Notebook: nanobody variants against the VapC9 PIN-like domain-containing protein

Target, VapC9 PIN-like domain-containing protein from Archaea: MQKVLVDTCGWVAIVEAGLHLDQELSNLVGTFELVLLKSVEEELQEIQAQRAGTLLLDLLEKKSIQGEPPADAGNHTDDHLLALAKENSWPVITVDTGLKQRLVETGCQVIEVAQRRRLRMLK

Starting design, a nanobody numbered sequentially along its chain: QVQLQESGGGSVQAGGSLTLSCAASGYTDSFNIMGWFRQAPGKENEGVAAILSGIGVTTYADSVKGRFTISRDNAKDTVYLRMNSLKPEDTAIYYCASIVLIARHLSLEVYWGQGTQVTVSS

Co-folded model of the target and the binder:
């Protein structure tokens, strides 16, 4: 079972694209579990400050297990994701150009939202 | 702009069933999440059920799991809430909502219907 980290912008991009997450992600990595970090959860709560927002987090929580960053990873979500991805060799779903570059430079796998409602592995 | 029109509300006895409909129009190609919220007198607005386009994932409030079913008719851009085994505590104004997400800015816009009353008498 492949653990896959999800960045806030990655989740929003998946939902924005309307792609078939289970089908697309299983085609890339097989049987999987999404890992939801507290810092990503907090960012989604901030996006959801308007009344509609509980549904976005509820849907992600339904698809995810809880994960914790290393204690010394700092406070920034990007640092949390990078630390766990590096330590565990878990791919990260993100569309943030800066985080993608940091992940690639560190040798971590990146999954991005591609055109036409697809996911793809960035090489 | 996106417009949402609910229908199907009304009064029923406890144990009864109702089906709510929400027809969406406007820029429907960008509908990402459609869902139902409800507001009972003196209570905060709460999410009831939601469905993601394309992903097929649904979620339900704990209080309605097993009794309510959300579905979407892809051909008509219509979302349904089938409510079975209704209880007096399900009495509320039910609102359809559509959430449009903009990942680049980590932002969302929410479009609401006008609401439809559901009353469940004991």
């Amino acid at each position: 079972m492949q653990k896959v980290l999800v960045d806030t912008c990655g989740w929003v991009a998946i939902v924005e694209a309307g792609l078939h997450l289970d089908q697309e992600l299983s085609n890339l990595v097989g049987t999987f579990e999404l890992v939801l970090l507290k810092s990503v959860e907090e960012e989604l709560q901030e996006i959801q400050a308007q009344r509609a927002g509980t549904l976005l987090l509820d849907l992600l929580e339904k698809k995810s297990i809880q994960g914790e960053p290393p204690a010394d990873a700092g406070n920034h979500t990007d640092d949390h994701l990078l630390a766990l991805a590096k330590e565990n060799s878990w791919p990260v779903i993100t569309v943030d150009t800066g985080l993608k570059q940091r992940l690639v430079e560190t040798g971590c796998q990146v999954i991005e939202v591609a055109q036409r409602r697809r996911l793809r592995m960035l090489k | 702009q996106v417009q949402l029109q609910e229908s199907g509300g009304g009064s029923v006895q406890a144990g009864g069933s109702l089906t709510l409909s929400c027809a969406a129009s406007g820029y429907t190609d960008s509908f990402n999440i459609m869902g139902w919220f409800r507001q009972a007198p003196g209570k905060e607005n709460e999410g009831v059920a939601a469905i993601l386009s394309g992903i097929g994932v649904t979620t339900y409030a704990d209080s309605v799991k097993g009794r309510f079913t959300i579905s979407r008719d892809n051909a008509k851009d219509t979302v349904y809430l089938r409510m079975n085994s209704l209880k007096p505590e399900d009495t509320a104004i039910y609102y359809c909502a559509s959430i449009v997400l903009i990942a680049r800015h980590l932002s969302l816009e929410v479009y609401w219907g006008q609401g439809t009353q559901v009353t469940v008498s004991s």

Everything said here about binding, structures and outcomes alike, comes from computed structure predictions and not from measurement.

1. The first variant carries A50P + V57A + A103E, two substitutions in CDR2 and one in CDR3, and is expected to be a weaker binder than the starting design, which remains the best design so far. Neither molecule has a reliable modelled placement on the target, so no contact can be compared. Proline stiffens the backbone and glutamate brings a charge; either could plausibly cost something, but the three changes arrive together and none can be singled out.

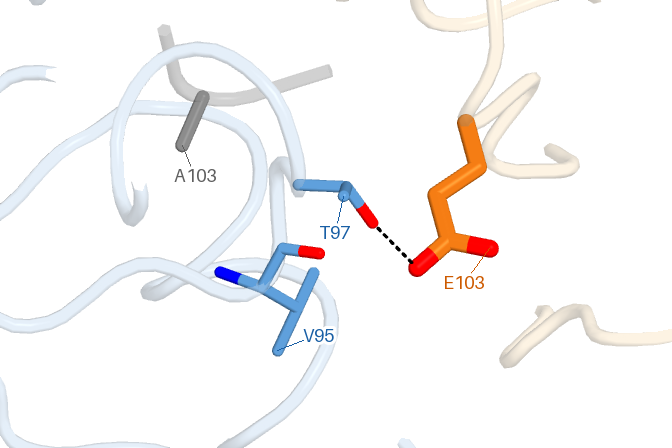
Close-up of A103E, with the old side chain in gray, the new one in orange and the target's V95 and T97 in blue; the old binder is laid onto the new pose. Each close-up shows one of several predicted models, with close polar atoms joined by dashes; the description keeps to bonds found in a majority of the models.

2. V57S, a single substitution in CDR2, leaves predicted binding essentially unchanged, and the best design so far stays as it is. It replaces a small nonpolar side chain with a small polar one. The placement is still unreliable before and after, so the contacts cannot say why the swap is neutral. What can be inferred is modest: losing valine's greasy surface is not, by itself, costly in this design.

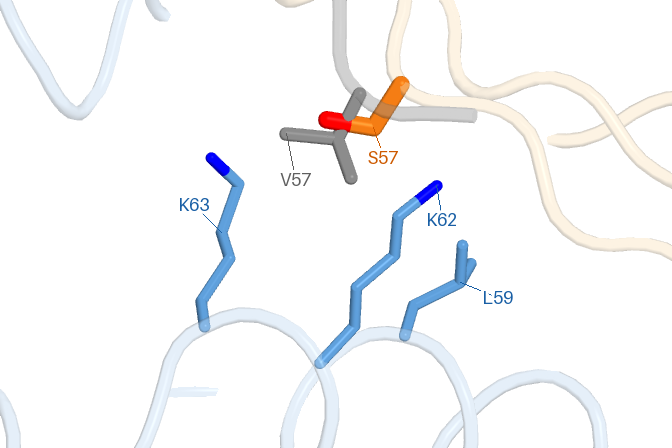
Close-up of V57S with the target's L59, K62 and K63.

3. N32R + A50D + L108W changes one residue in each CDR, and the variant is predicted to bind more weakly than the best design so far, which is kept. Two of the changes introduce charge, positive in CDR1 and negative in CDR2, while the third puts a large aromatic ring in CDR3. With no dependable pose on either side, the contacts do not explain the loss, and the blame cannot be divided among the three.

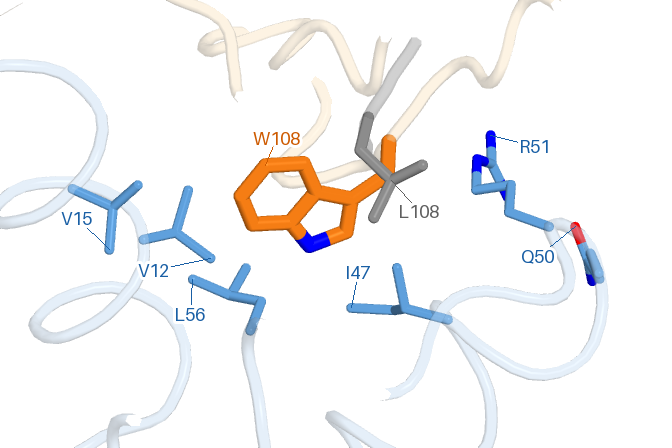
Close-up of L108W with the target's V12, V15, I47, Q50, R51 and L56.

4. I33T, in CDR1, makes no real difference to predicted binding, so the best design so far does not change. Threonine is smaller and more polar than isoleucine but shares its branched shape. That resemblance may help the swap pass unnoticed, though the model offers no trustworthy contacts to test the idea.

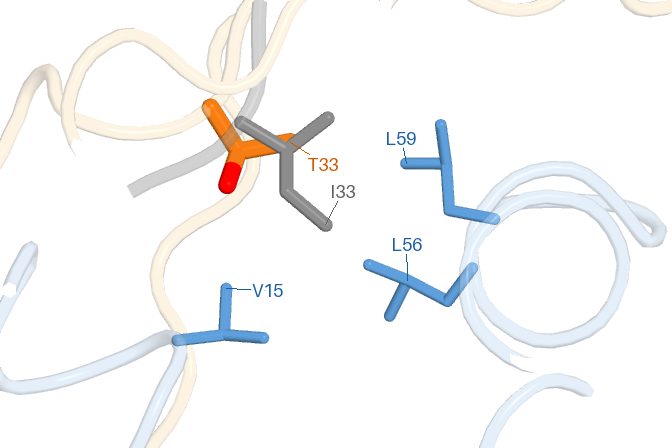
Close-up of I33T with the target's V15, L56 and L59.

5. V57R returns to the CDR2 position of the second variant, and here the modelled interface deteriorates; the best design so far is retained. Again the pose is too uncertain to give contacts. The comparison with V57S is still instructive: a small polar residue is tolerated at 57, whereas a long, positively charged one is not, which suggests that size or charge matters more here than polarity alone.

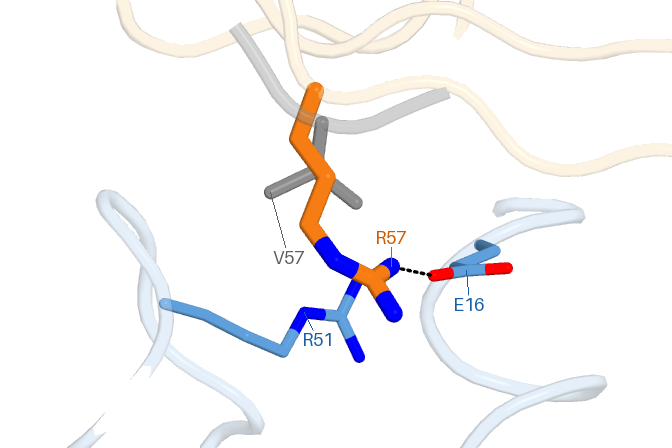
Close-up of V57R with the target's E16 and R51; the old binder is laid onto the new pose.

6. L101N, in CDR3, is predicted to weaken binding, and the best design so far carries on unaltered. The substitution exchanges a nonpolar side chain for a polar one of similar size. The likely cost is the lost greasy surface, but this is only an inference, since neither version has a placement firm enough to show what residue 101 touches.

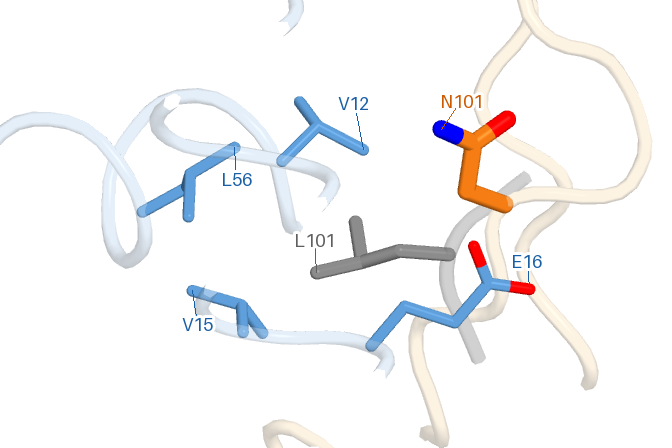
Close-up of L101N with the target's V12, V15, E16 and L56.

7. G54N, in CDR2, is predicted to strengthen binding by a large margin, and this variant becomes the best design so far. Glycine has no side chain to offer. In the new model, which now has a confident placement, the asparagine rests against the target's G18 and its side chain hydrogen-bonds to the backbone of the target's L19. A polar side chain that can make this bond is the probable source of the gain, and since the substitution stands alone, the credit is its own.

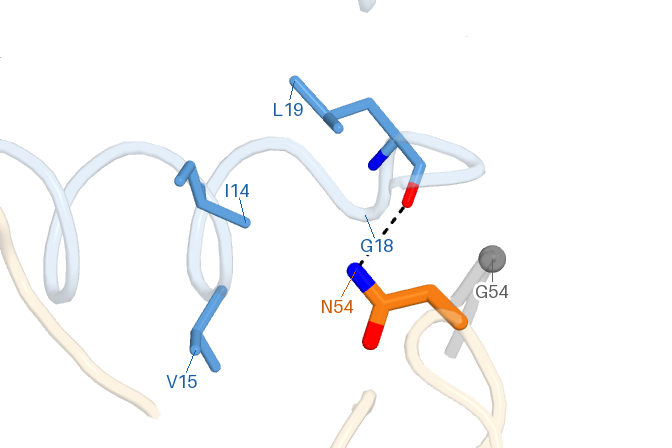
Close-up of G54N with the target's I14, V15, G18 and L19.

8. I51V + V57D + V110Q, two substitutions in CDR2 and one in CDR3, is expected to be a far weaker binder, so the best design so far keeps N54 and its other residues. V57 had rested on the target's L59, K62 and K63; D57 instead forms a salt bridge with K63. Residue 51 loses a marginal touch on L59, and residue 110 moves from R51 to A52. Nearby, I55 leaves L21 for H20 and loses its backbone hydrogen bond to K63, while A50 no longer meets L59. One new salt bridge apparently does not repay this loss of nonpolar contact, although the three changes cannot be separated.

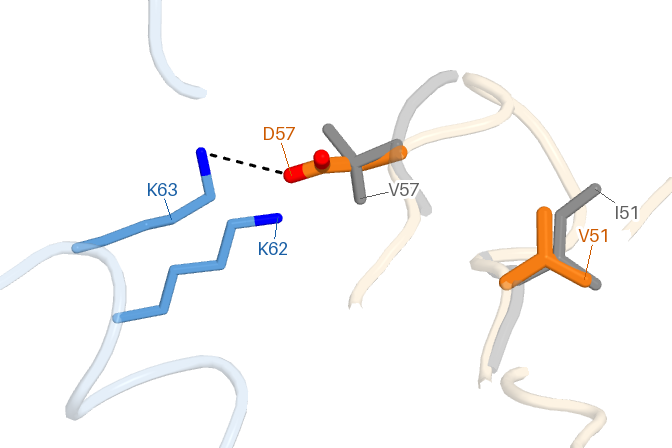
Close-up of V57D and I51V with the target's K62 and K63; the old binder is laid onto the new pose.

9. I99F, in CDR3, gives weaker predicted binding, and the best design so far stands. I99 has no lasting contact with the target, and the larger aromatic F99 gains only a marginal one with A52. Meanwhile its neighbor L108 loses I47 and picks up a backbone hydrogen bond to R51. The added bulk probably disturbs the loop more than it helps.

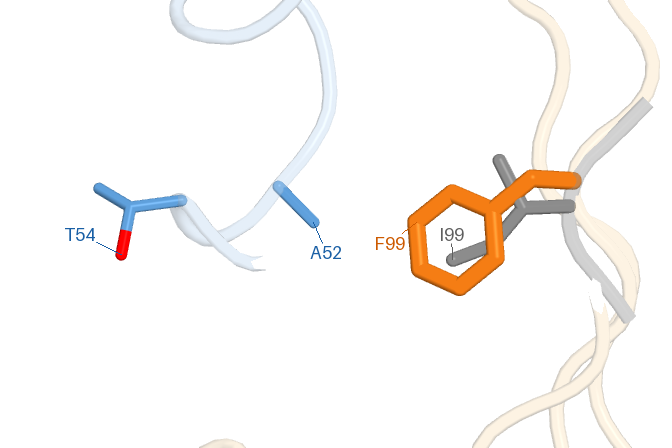
Close-up of I99F with the target's A52 and T54.

10. L108N, also in CDR3, is predicted to bind more weakly, leaving the best design so far in place. L108 lies against the target's I47, Q48 and R51. N108 gives up that packing for one side-chain hydrogen bond to the backbone of I47, while N54 adds a bond to the backbone of I14. Here polarity seems a poor trade for nonpolar surface, even with two hydrogen bonds gained.

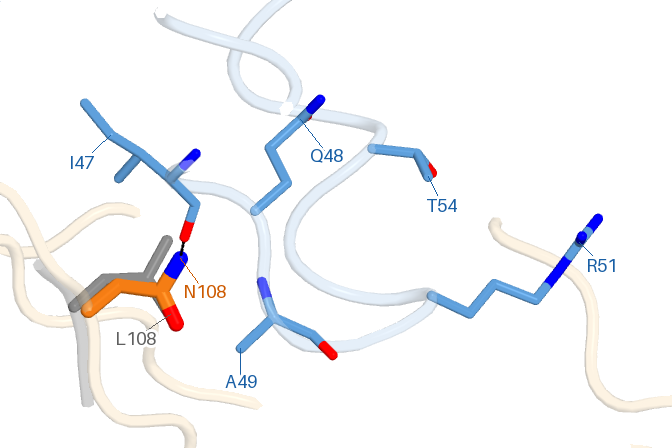
Close-up of L108N with the target's I47, Q48, A49, R51 and T54.

11. L101F brings a larger, aromatic residue to CDR3, and the modelled interface deteriorates badly; the best design so far is unchanged. Both L101 and F101 pack against the target's V12, V15 and L56, so the direct contacts look alike. The visible difference is next door, where A103 loses its contact with V12. Phenylalanine's extra size may be what crowds this region.

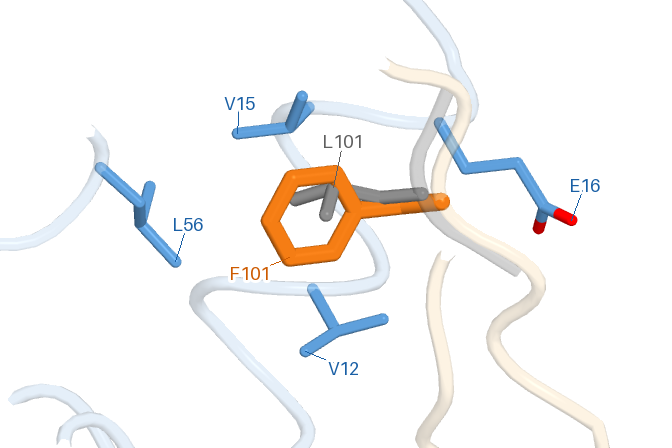
Close-up of L101F with the target's V12, V15, E16 and L56.

12. I55N, in CDR2, is predicted to weaken binding severely, and the best design so far holds. I55 packs against the target's L21 and K63, and its backbone hydrogen-bonds to K63. With asparagine the model no longer finds a dependable placement, so no replacement contacts can be read. Putting a polar side chain where a nonpolar one meets leucine is the likely fault.

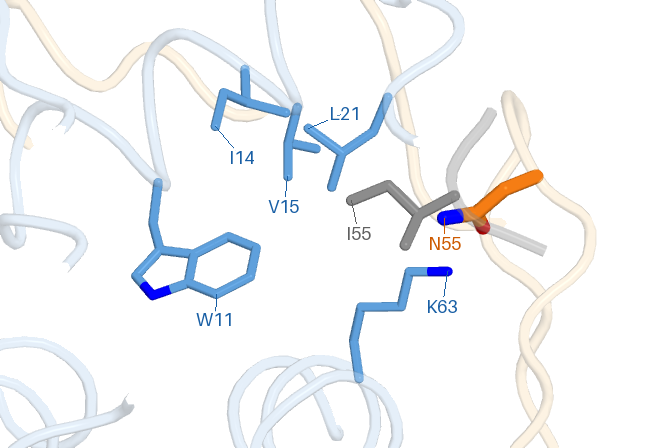
Close-up of I55N with the target's W11, I14, V15, L21 and K63; the variant is laid onto the earlier design's pose.

13. L101I is a subtle substitution in CDR3, yet the variant is expected to be a far weaker binder, and the best design so far is kept. Leucine at 101 meets V12, V15 and L56 of the target; with isoleucine the confident placement disappears. The two side chains have the same atoms and similar greasiness but branch at different points. Taken with L101N and L101F, this suggests that the site is selective for shape as well as for nonpolar character.

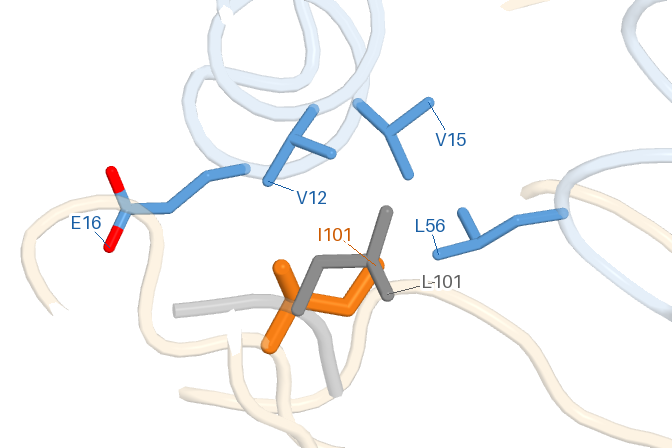
Close-up of L101I with the target's V12, V15, E16 and L56.

14. N32D + T58M + T59D, one substitution in CDR1 and two in CDR2, makes predicted binding much weaker, so the best design so far remains. N32 loses its side-chain hydrogen bond to the backbone of the target's V15. M58 touches L59 and K62 only marginally, just as T58 did. T59 had packed on D58 and L59; D59 gains a salt bridge with K62 but also sits near the like charge of D58. That repulsion is a plausible cost, yet the lost bond at 32 is another, and the trio does not separate them.

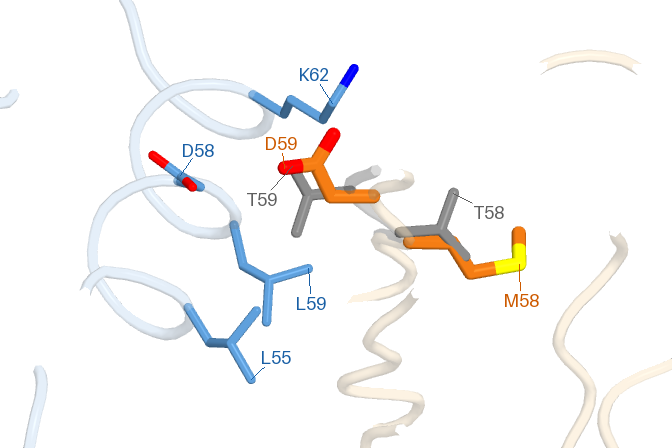
Close-up of T59D and T58M with the target's L55, D58, L59 and K62.

15. N54S, in CDR2, is predicted to bind more tightly, and the variant becomes the best design so far. S54 keeps what N54 had: packing against the target's G18 and a side-chain hydrogen bond to the backbone of L19. Elsewhere, I33 loses L59 and the backbone of I55 loses its bond to K63. The listed contacts therefore do not explain the improvement; they show only that the shorter serine can still do the same job.

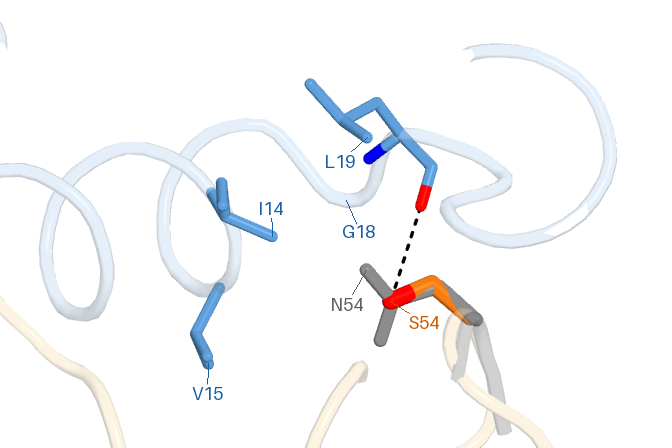
Close-up of N54S with the target's I14, V15, G18 and L19.

16. I102Y, in CDR3, has almost no effect on predicted binding, and the best design so far is not replaced. Isoleucine and tyrosine alike make only marginal contact with the target's V12 and E16. A side chain at the margin of the interface has little to lose, which probably explains why so large a change in size goes unnoticed.

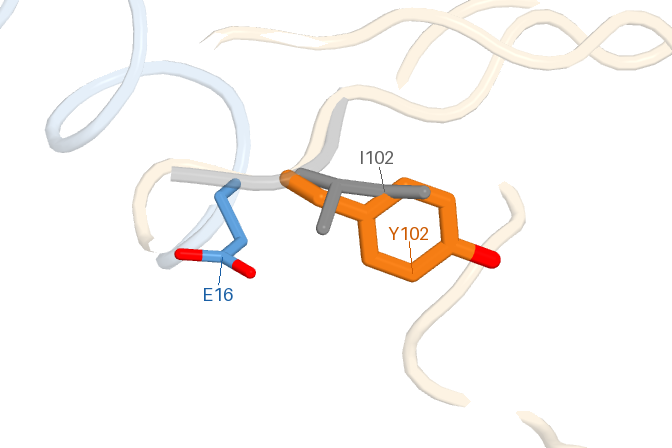
Close-up of I102Y with the target's E16.

17. S30H + I33F + L108M, two substitutions in CDR1 and one in CDR3, improves the modelled interface, and the variant becomes the best design so far. H30, like S30, has no lasting contact. I33 packs on V15 alone, whereas F33 reaches V15, T54, L56 and L59. M108 gives up I47 but keeps Q48 and R51, adds T54 and L56, and gains a backbone hydrogen bond to Q50. The backbone of I55 bonds to K63 again, while A50 loses L59 and V57 loses K62. Wider nonpolar contact from 33 and 108 is the likely reason, but the credit cannot be divided.

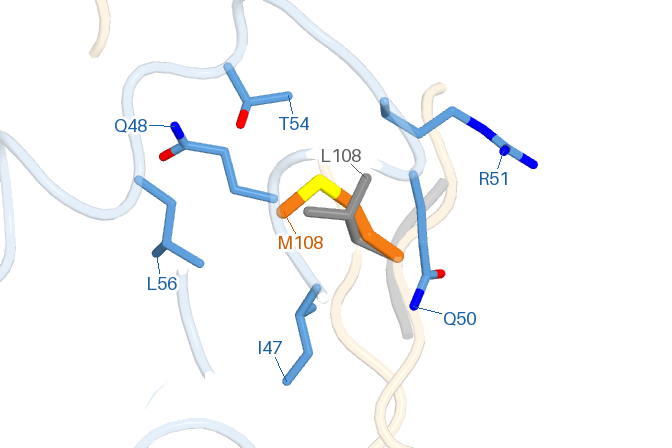
Close-up of L108M with the target's I47, Q48, Q50, R51, T54 and L56.

The last variant is the overall best. It differs from the starting design by S30H + I33F + G54S + L108M, and it is predicted to bind far more tightly than that design.

Final design: QVQLQESGGGSVQAGGSLTLSCAASGYTDHFNFMGWFRQAPGKENEGVAAILSSIGVTTYADSVKGRFTISRDNAKDTVYLRMNSLKPEDTAIYYCASIVLIARHLSMEVYWGQGTQVTVSS

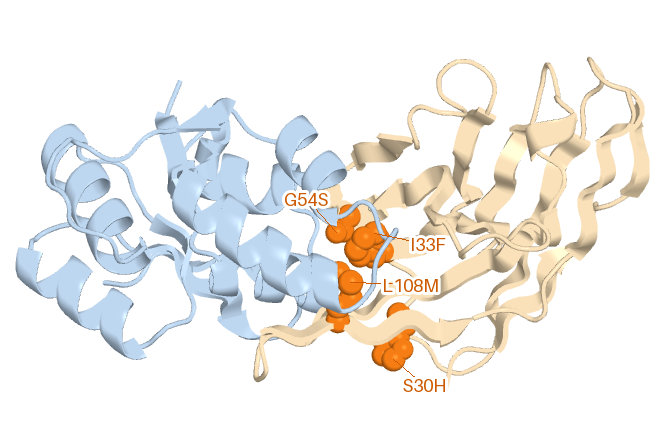
The whole final complex, with the target in pale blue, the binder in pale orange and the side chains that differ from the start as orange spheres.

What this target wants from a binder, as far as the predictions go, is a largely nonpolar surface with a few well-placed polar contacts. The clearest position is 54 in CDR2, where they favor a small polar side chain that can hydrogen-bond to the backbone of L19 beside G18: asparagine far outdoes glycine, and serine improves on asparagine.

At 101 in CDR3 they favor leucine, set against V12, V15 and L56. Asparagine, phenylalanine and isoleucine all lose, so both polarity and a changed nonpolar shape are best avoided. I55 is worth keeping against L21 and K63, since asparagine there is costly.

Position 108 appears to want a flexible nonpolar residue near Q48, R51, T54 and L56. Asparagine alone is weaker; methionine appears in a winning trio and tryptophan in a losing one, so those two verdicts are shared. At 33, phenylalanine covers V15, T54, L56 and L59, but its benefit is equally shared, and threonine was neutral in the starting design.

Position 57, near L59 and K63, tolerates serine but not arginine, and aspartate fared badly in a trio despite its salt bridge. A negative charge at 59, close to D58, is also suspect, though untested alone. Position 102 is lenient, while added bulk at 99 is disfavored. In the final model, D29 pairs with R117 and E109 with R51; no substitution tested either residue, so keeping them is a sensible precaution, not a demonstrated need.